Researcher: This site on a DUF4440 domain-containing protein mixes charged side chains, aromatic rings and exposed loop backbone. How can a small binder satisfy the polar groups, which give up water on binding, while covering the nonpolar ones?

The target is: MKRLFLILAALSYSTIGDAQTKSDEDAVRALPRAFCEAWAKHDGHQLATIMAEDVDFVTVGGAWFHGRADFEKYHTRLLSGRFRDSTNTPLETIVRFLRPDEAVVHWSWTIERDKNPDGSPRPKRFGIMTMLAKKQNDIWLVAVAQNTNAGPGAPEADDIKLPIRLPKATPKP

The starting minibinder is: MSLRELFEEFLAAAVRNGADDPREALREWARLVNGDEDGDDFDDDMDYDDIEFVRRHLRKHRRRSR

Here is the predicted structure of the unmutated complex.
Amino acid sequence: MKRLFLILAALSYSTIGDAQTKSDEDAVRALPRAFCEAWAKHDGHQLATIMAEDVDFVTVGGAWFHGRADFEKYHTRLLSGRFRDSTNTPLETIVRFLRPDEAVVHWSWTIERDKNPDGSPRPKRFGIMTMLAKKQNDIWLVAVAQNTNAGPGAPEADDIKLPIRLPKATPKP
Amino acid sequence: MSLRELFEEFLAAAVRNGADDPREALREWARLVNGDEDGDDFDDDMDYDDIEFVRRHLRKHRRRSR
Repeated sequence: MKRLFLILAALSYSTIGDAQTKSDEDAVRALPRAFCEAWAKHDGHQLATIMAEDVDFVTVGGAWFHGRADFEKYHTRLLSGRFRDSTNTPLETIVRFLRPDEAVVHWSWTIERDKNPDGSPRPKRFGIMTMLAKKQNDIWLVAVAQNTNAGPGAPEADDIKLPIRLPKATPKP
Repeated sequence: MSLRELFEEFLAAAVRNGADDPREALREWARLVNGDEDGDDFDDDMDYDDIEFVRRHLRKHRRRSR
């Protein structure tokens, strides 16, 4: 009787785990798309809706915003300023579940039509954002994010298989 | 006067006054362009490319001033 109970419990765990992981993967993969959709609308409020209330968000410039409210305030200003004509497009997304309710999302992006400090056009550029997503009240939210601009490229990396390989940057004018 | 022309005049004046830090120059420029009416002290998104853009322009004005 005890041995039969253990076998049934093992089968139950396997089945439940598979179903939860697929649904959770779909929800987590939606986070980069939602980020870019809100960016394209230049809507800092919509952008903030995918952030945890106590989010830590580090920009490409190294600005660290703590809390959804400050994240929203900053990005609302950003998207009405130098980025008001910009688009942000997700390219590749890699998800790694660390726990059933915690996932790391690495995703590459491209930004077009943002501006330099003097108002002149910036070239199309690329980067990778890493998000830590947490499931809170059956909803996946971004708890931590750090963003990185790609540089001119790493010629020494051309012979290495990278999980995400960015397009080569357009030369600056 | 265009924004670009105002930026160039700002940097030329900053160089004449001894400015040599591109991050501080960009911060001061952002304050002038955005205003500071609510006491809000958020910086603009100053990435490495923004800092290097200002650095190149500061160096250009230094060469012209020498």

Modeller: All structures and binding effects here are computed; none of these binders has been made or tested. In the starting model, the binder's helices gather around target P117 and D118. An acidic stretch, running from a long binder loop into helix 3, faces target K73, Y74, R82 and R122. Each mutant is compared with the working design, the best so far.

Researcher: What happens with D40E, M46A, D50E and V54A, in the long loop and helix 3?

Modeller: Computed binding goes down sharply, and the mutant has no reliable placement. Binder D40 originally forms a salt bridge with target K73, and D50 with R82 and R122, while M46 and V54 only graze G61 and P117. Glutamate keeps the charge but reaches farther, which may upset those pairings, though the alanines could also be responsible.

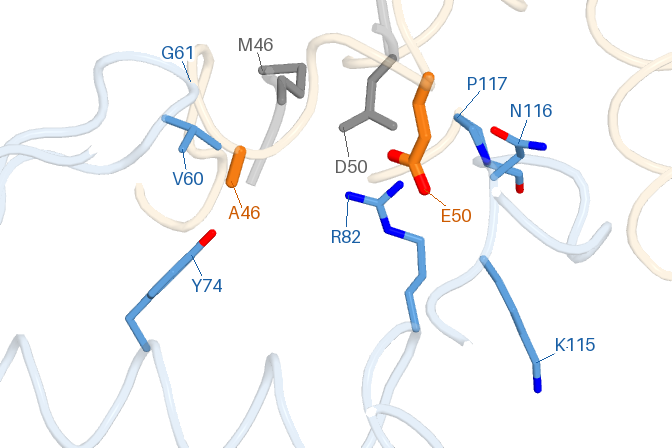
D50E and M46A are overlaid on the earlier pose near target G61, R82 and P117, with old side chains gray, new ones orange and target residues blue. Throughout, dashed lines are the polar contacts of just the one model drawn; the description keeps to bonds found in a majority of the models.

Researcher: What about F42D, D45M, D49Y and F53S, in the same region?

Modeller: This mutant ranks far lower, with its position uncertain. The binder gives up the F42 ring against target F65 and D70, and the F53 ring against N116, P117 and D118. It also loses the side chains that let D45 hydrogen-bond to target T59 and D49 pair with R122. Any of these losses could matter.

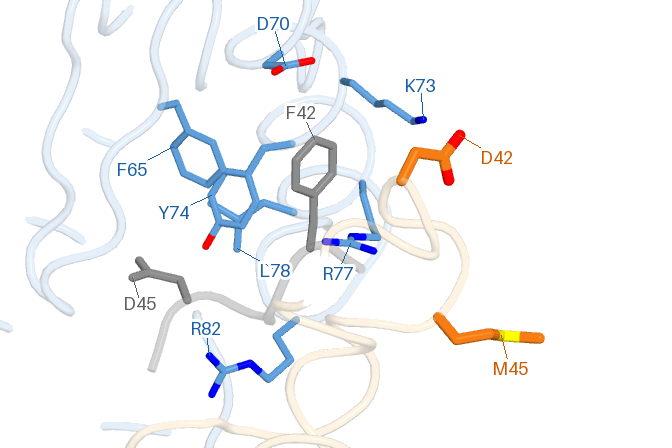
D45M and F42D are overlaid on the earlier pose near target F65, Y74 and R82.

Researcher: And L3R in helix 1, with D45E, D49W and D50V?

Modeller: Predicted affinity is much lower, and no dependable complex emerges. Arginine might seem suited to target D118, where binder L3 rests, but tryptophan and valine remove carboxylates that pair with R122. Lost charge pairing is a plausible cause, although the substitutions cannot be separated.

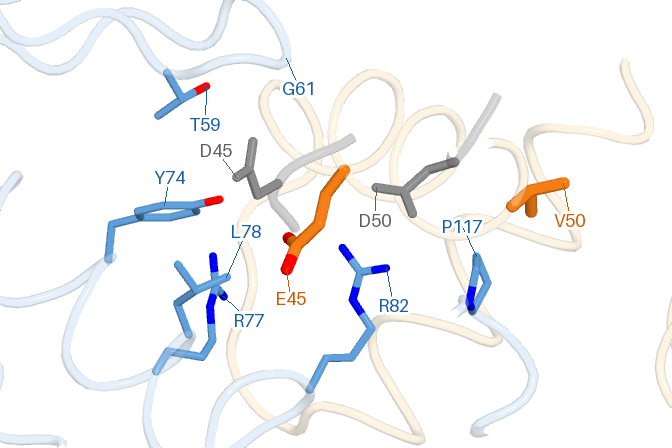
D45E and D50V are overlaid on the earlier pose near target T59, Y74 and R82.

Researcher: How do G39S, D41E, F42L and D45F fare, all in the long loop?

Modeller: They come out behind in the prediction, and the binder shifts. Its E41 gains salt bridges with target K73 and R77, and F45 lies against F65 and Y74 in place of the aspartate's hydrogen bonds. But L42 only brushes R77, and S39 makes no lasting contact. Binder F7 also leaves P117, D40 loses K73, and D47 loses its hydrogen bond to N149. The new contacts apparently fail to compensate.

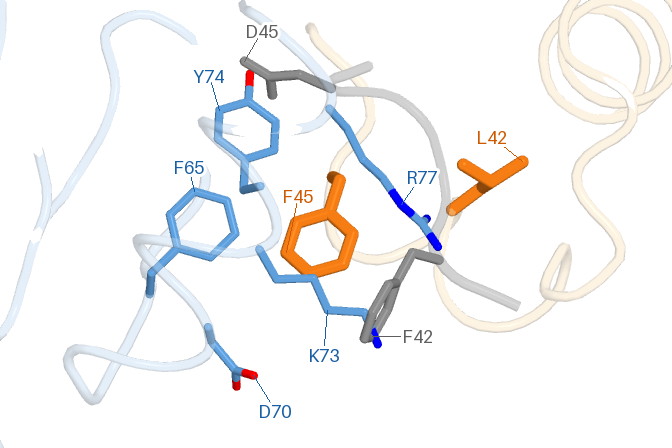
D45F and F42L appear near target F65, Y74 and R77, with the old binder overlaid on the new pose.

Researcher: What does D50W do alone?

Modeller: It is predicted to impair binding severely, leaving the pose unresolved. Tryptophan cannot reproduce the aspartate's salt bridges with target R82 and R122, and it needs much more room. That suggests a small acid suits this part of helix 3.

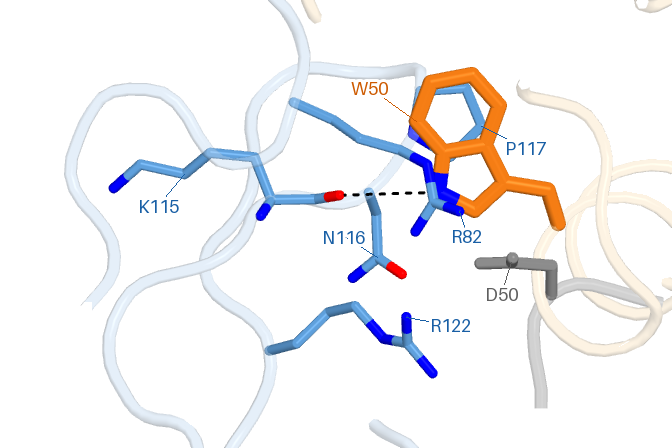
D50W is shown near target R82, P117 and R122.

Researcher: Suppose the substitutions are R4I, D44R, D49E and F53W?

Modeller: The mutant ranks much lower and has no trustworthy pose. Binder R4 and D44 start with only glancing contacts. E49 lengthens a partner of target R122, and W53 enlarges the ring against N116, P117 and D118. Even these conservative changes could spoil a close fit, but no single cause stands out. The starting sequence remains the working design.

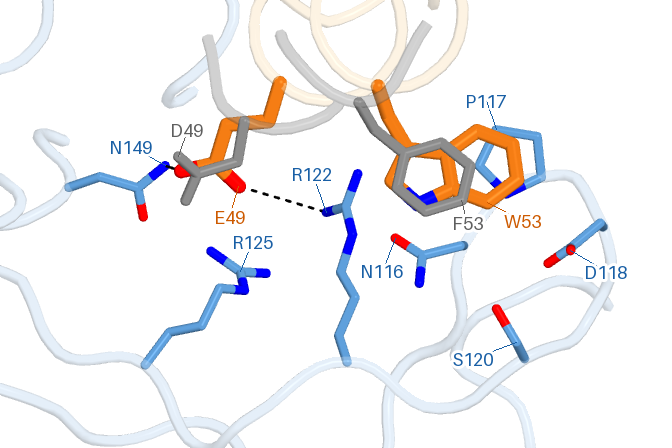
F53W and D49E are shown near target P117, D118 and R122.

Researcher: What about L3K in helix 1, with D36R, F42Y and D43E in the loop?

Modeller: Computed binding goes up, and this becomes the working design. Binder K3 lies against target G119 as well as D118, and E8 is no longer close to the like charge of D118. Y42 gives up the phenylalanine's packing on F65 and D70, just skimming K73, Y74 and R77. Neither R36 nor E43 holds a contact. Making the binder less negative may help, but no individual substitution can be credited.

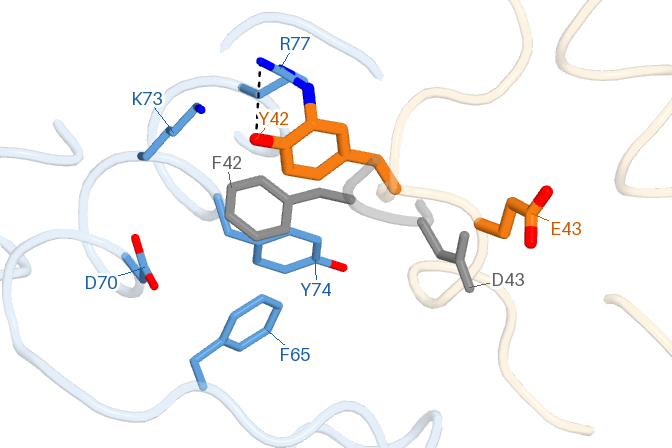
F42Y and D43E are shown near target F65, Y74 and R77.

Researcher: From there, how do K3E, W29Y, Y42T and D50A compare?

Modeller: They fall far behind in the prediction, without a credible placement. E3 puts an acid where the lysine meets target D118, and A50 cannot pair with the arginines. In helix 2, Y29 lacks the indole NH that W29 can offer the backbone of target P117. T42 also removes a ring, so several explanations compete.

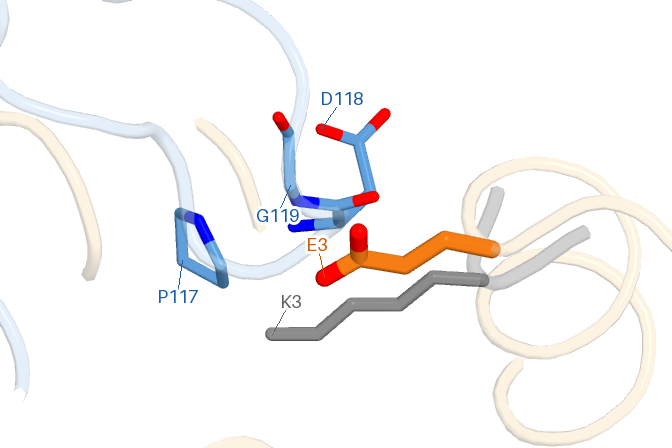
K3E is overlaid on the earlier pose near target P117, D118 and G119.

Researcher: And F7L, D45H, M46W and F53H?

Modeller: Predicted affinity drops steeply, and the pose is again uncertain. Binder F7 and F53 both cover target P117 and D118; leucine is not aromatic, and histidine is smaller and more polar. Proline stacks well against aromatic rings, so weaker packing is plausible. Changing D45, now against target L78 and R82, or enlarging M46 beside G61 may also contribute.

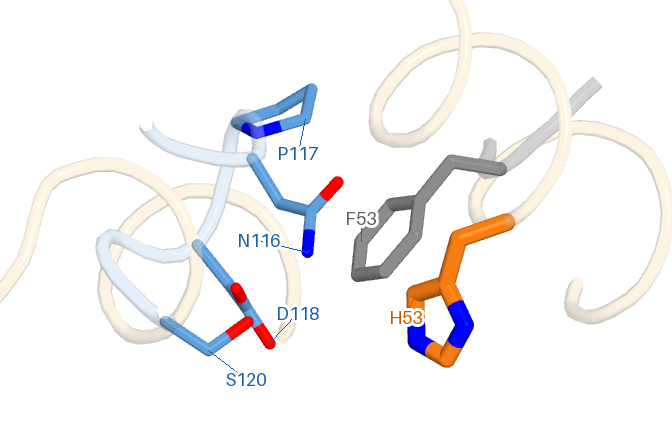
F53H is overlaid on the earlier pose near target N116, P117 and D118.

Researcher: What does the loop substitution D44K do alone?

Modeller: It is predicted to improve binding greatly and is carried into the working design. Where the aspartate grazes target Y74, lysine packs against it, probably helped by its long hydrocarbon stem. A positive charge may also ease repulsion within the acidic loop. The earlier mutant containing D44R does not test that idea, since it carries other substitutions.

Neighbouring contacts rearrange too. Binder N34 gains hydrogen bonding to target R77, and D40 to the backbone of R82. Y42 now rests on R82 and P117, while D45 hydrogen-bonds to T59 and Y74. The gain comes even though D45 loses its backbone bond to R82, D50 loses its salt bridge there, and E8 returns near D118.

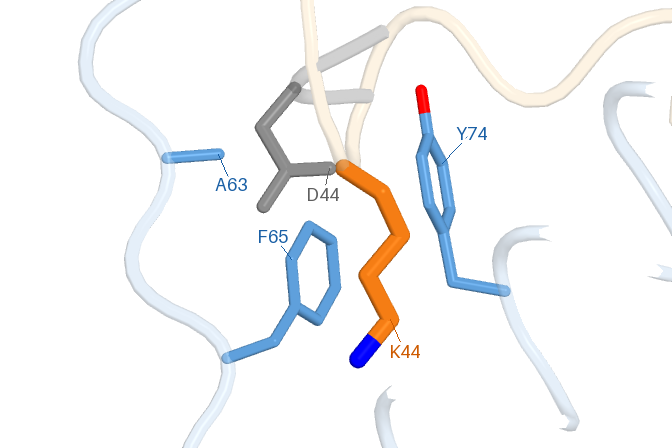
D44K is shown near target A63, F65 and Y74.

Researcher: What follows from F7H, L26I, K44E and M46N?

Modeller: Computed binding goes down a long way, with no reliable complex. Binder F7 and L26 both rest on target P117, and the replacements alter polarity and shape there. E44 restores an acid where lysine meets Y74, and N46 changes a marginal contact with G61. Their separate effects are unknown.

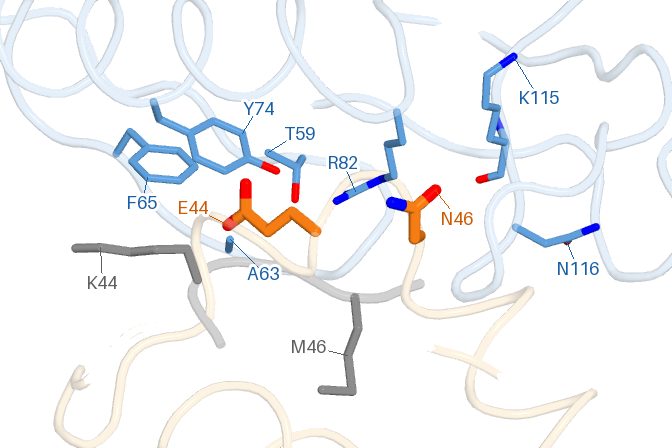
K44E and M46N are overlaid on the earlier pose near target T59, F65 and Y74.

Researcher: How about N34V, in helix 2?

Modeller: That mutant ranks lower. Binder N34 hydrogen-bonds to target R77 through its backbone and its side chain. Valine keeps only the backbone interaction, so the missing amide probably explains the decline.

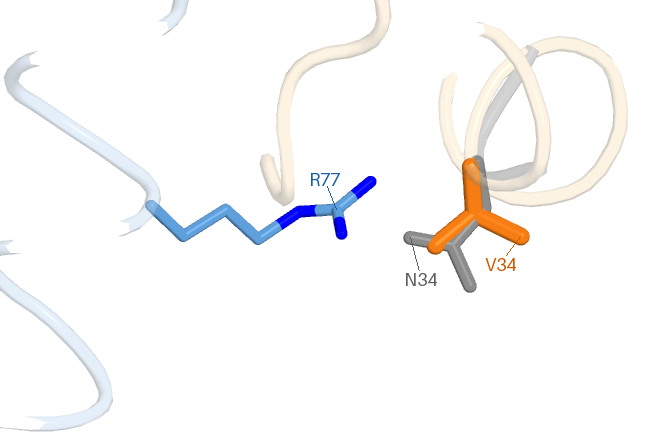
N34V is shown beside target R77.

Researcher: And D40G, in the loop?

Modeller: Predicted affinity is far lower. Binder D40 lies against target R82 and hydrogen-bonds to its backbone, whereas glycine keeps no lasting contact. K44 also comes off Y74. Losing an anchor while adding flexibility may unsettle the loop beyond this one position.

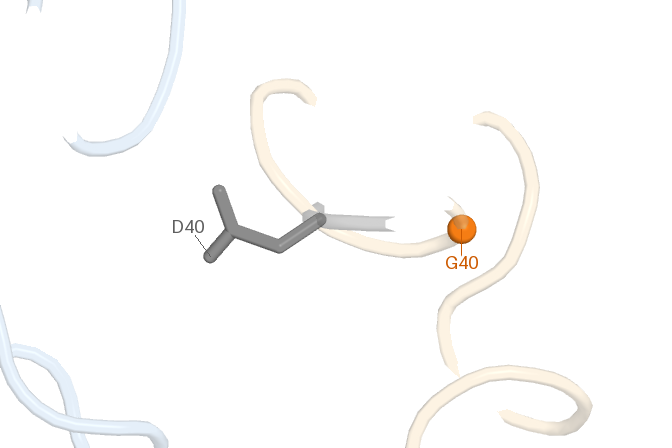
D40G is shown with the old binder overlaid on the new pose and no target residue near enough to draw.

Researcher: What does Y42E do?

Modeller: It comes out far behind in the prediction. Glutamate might be expected to pair with target R82, yet it holds no contact, and the tyrosine's packing on R82 and P117 disappears. Binder D40 loses R82, and N34 its backbone bond to R77, although W29 gains packing on P117 and D50 pairs with R82 again. The ring may help hold the surrounding loop in place.

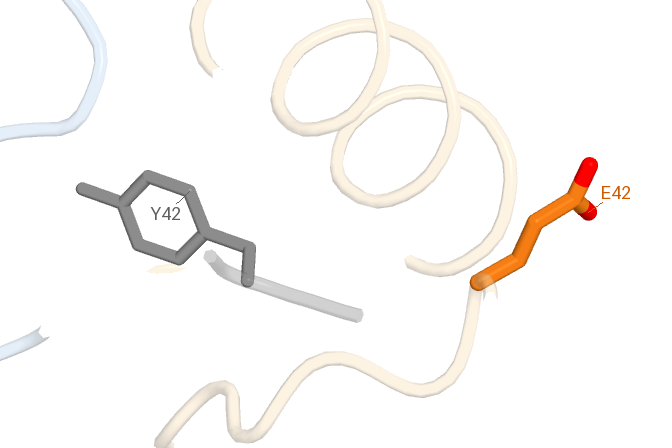
Y42E is shown with the old binder overlaid on the new pose and no target residue near enough to draw.

Researcher: And Y42L?

Modeller: Computed binding goes down heavily here too. Leucine still lies against target R82 and P117, so the local contacts do not explain the drop. Elsewhere, binder F7 leaves P117 and D45 leaves A63, while D50 gains P117 and the R82 salt bridge. Together with Y42E, this suggests that tyrosine's flat ring, or perhaps its hydroxyl, supplies something neither charge nor nonpolar bulk replaces.

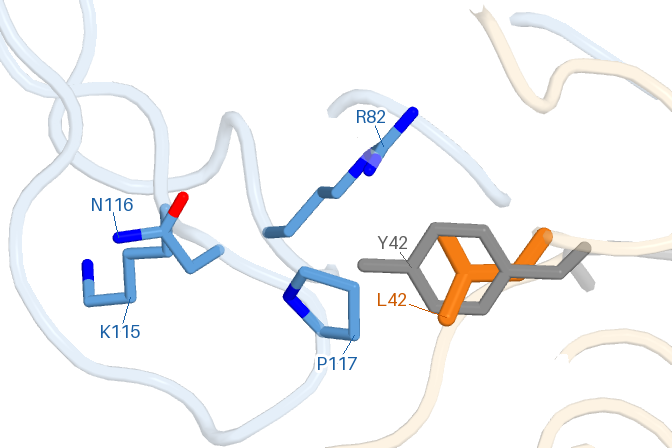
Y42L is shown near target R82, N116 and P117.

Researcher: What about E37D, Y42D, K44D and D45F together?

Modeller: The mutant ranks far lower, and its pose moves. Binder D37, like E37, has no lasting contact. D42 loses the tyrosine's packing, and D44 merely brushes target A63 instead of resting on Y74. F45 touches Y74 but cannot make the aspartate's hydrogen bonds to T59 and Y74. N34 loses its backbone bond to R77 and D40 leaves R82. New contacts from D49 to N149 and from D50 to R82 and P117 seem insufficient to offset this.

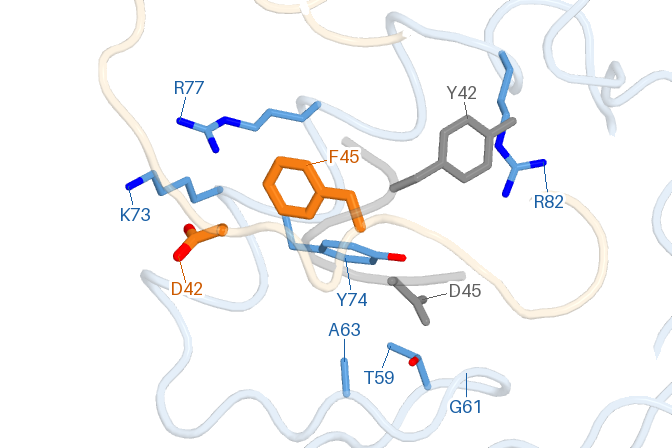
D45F and Y42D are shown near target T59, Y74 and R82.

Researcher: Which design is best overall?

Modeller: The one carrying L3K, D36R, F42Y, D43E and D44K. It ranks far higher than the start, and its interface is predicted with confidence.

Its sequence is: MSKRELFEEFLAAAVRNGADDPREALREWARLVNGREDGDDYEKDMDYDDIEFVRRHLRKHRRRSR

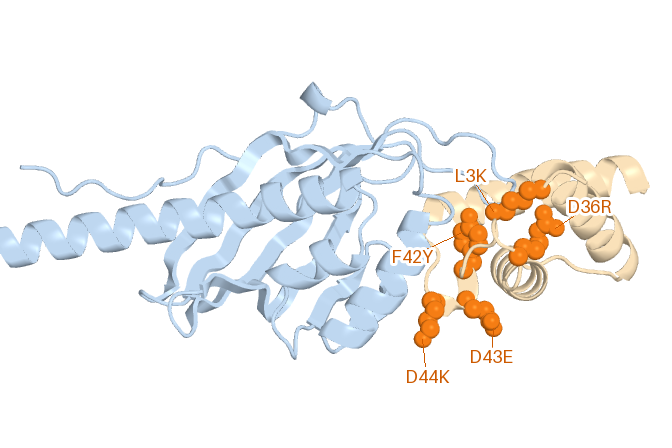
The whole final complex shows the target in pale blue, the binder in pale orange and side chains differing from the start as orange spheres.

Researcher: So what does this target want from a binder?

Modeller: The predictions favor lysine at binder position 44 against target Y74, tyrosine at 42 against R82 and P117, aspartate at 40 for the R82 backbone, and asparagine at 34 for R77. Single substitutions support each of these.

They also favor small acids facing target R122, at binder positions 47, 49 and 50, with D45 hydrogen-bonding to T59 and Y74. Binder F7, L26 and F53 provide nonpolar cover for P117, W29 bonds to its backbone, and K3 lies against D118. Apart from D50, this group rests on modelled contacts or combined substitutions, so it is less certain.

The predictions argue against bulk at 50, glycine at 40, valine at 34, and an acid or leucine at 42. They also discourage adding acids just because the target offers arginines: here, an extra salt bridge is a poor trade for the loop's packing and hydrogen bonds.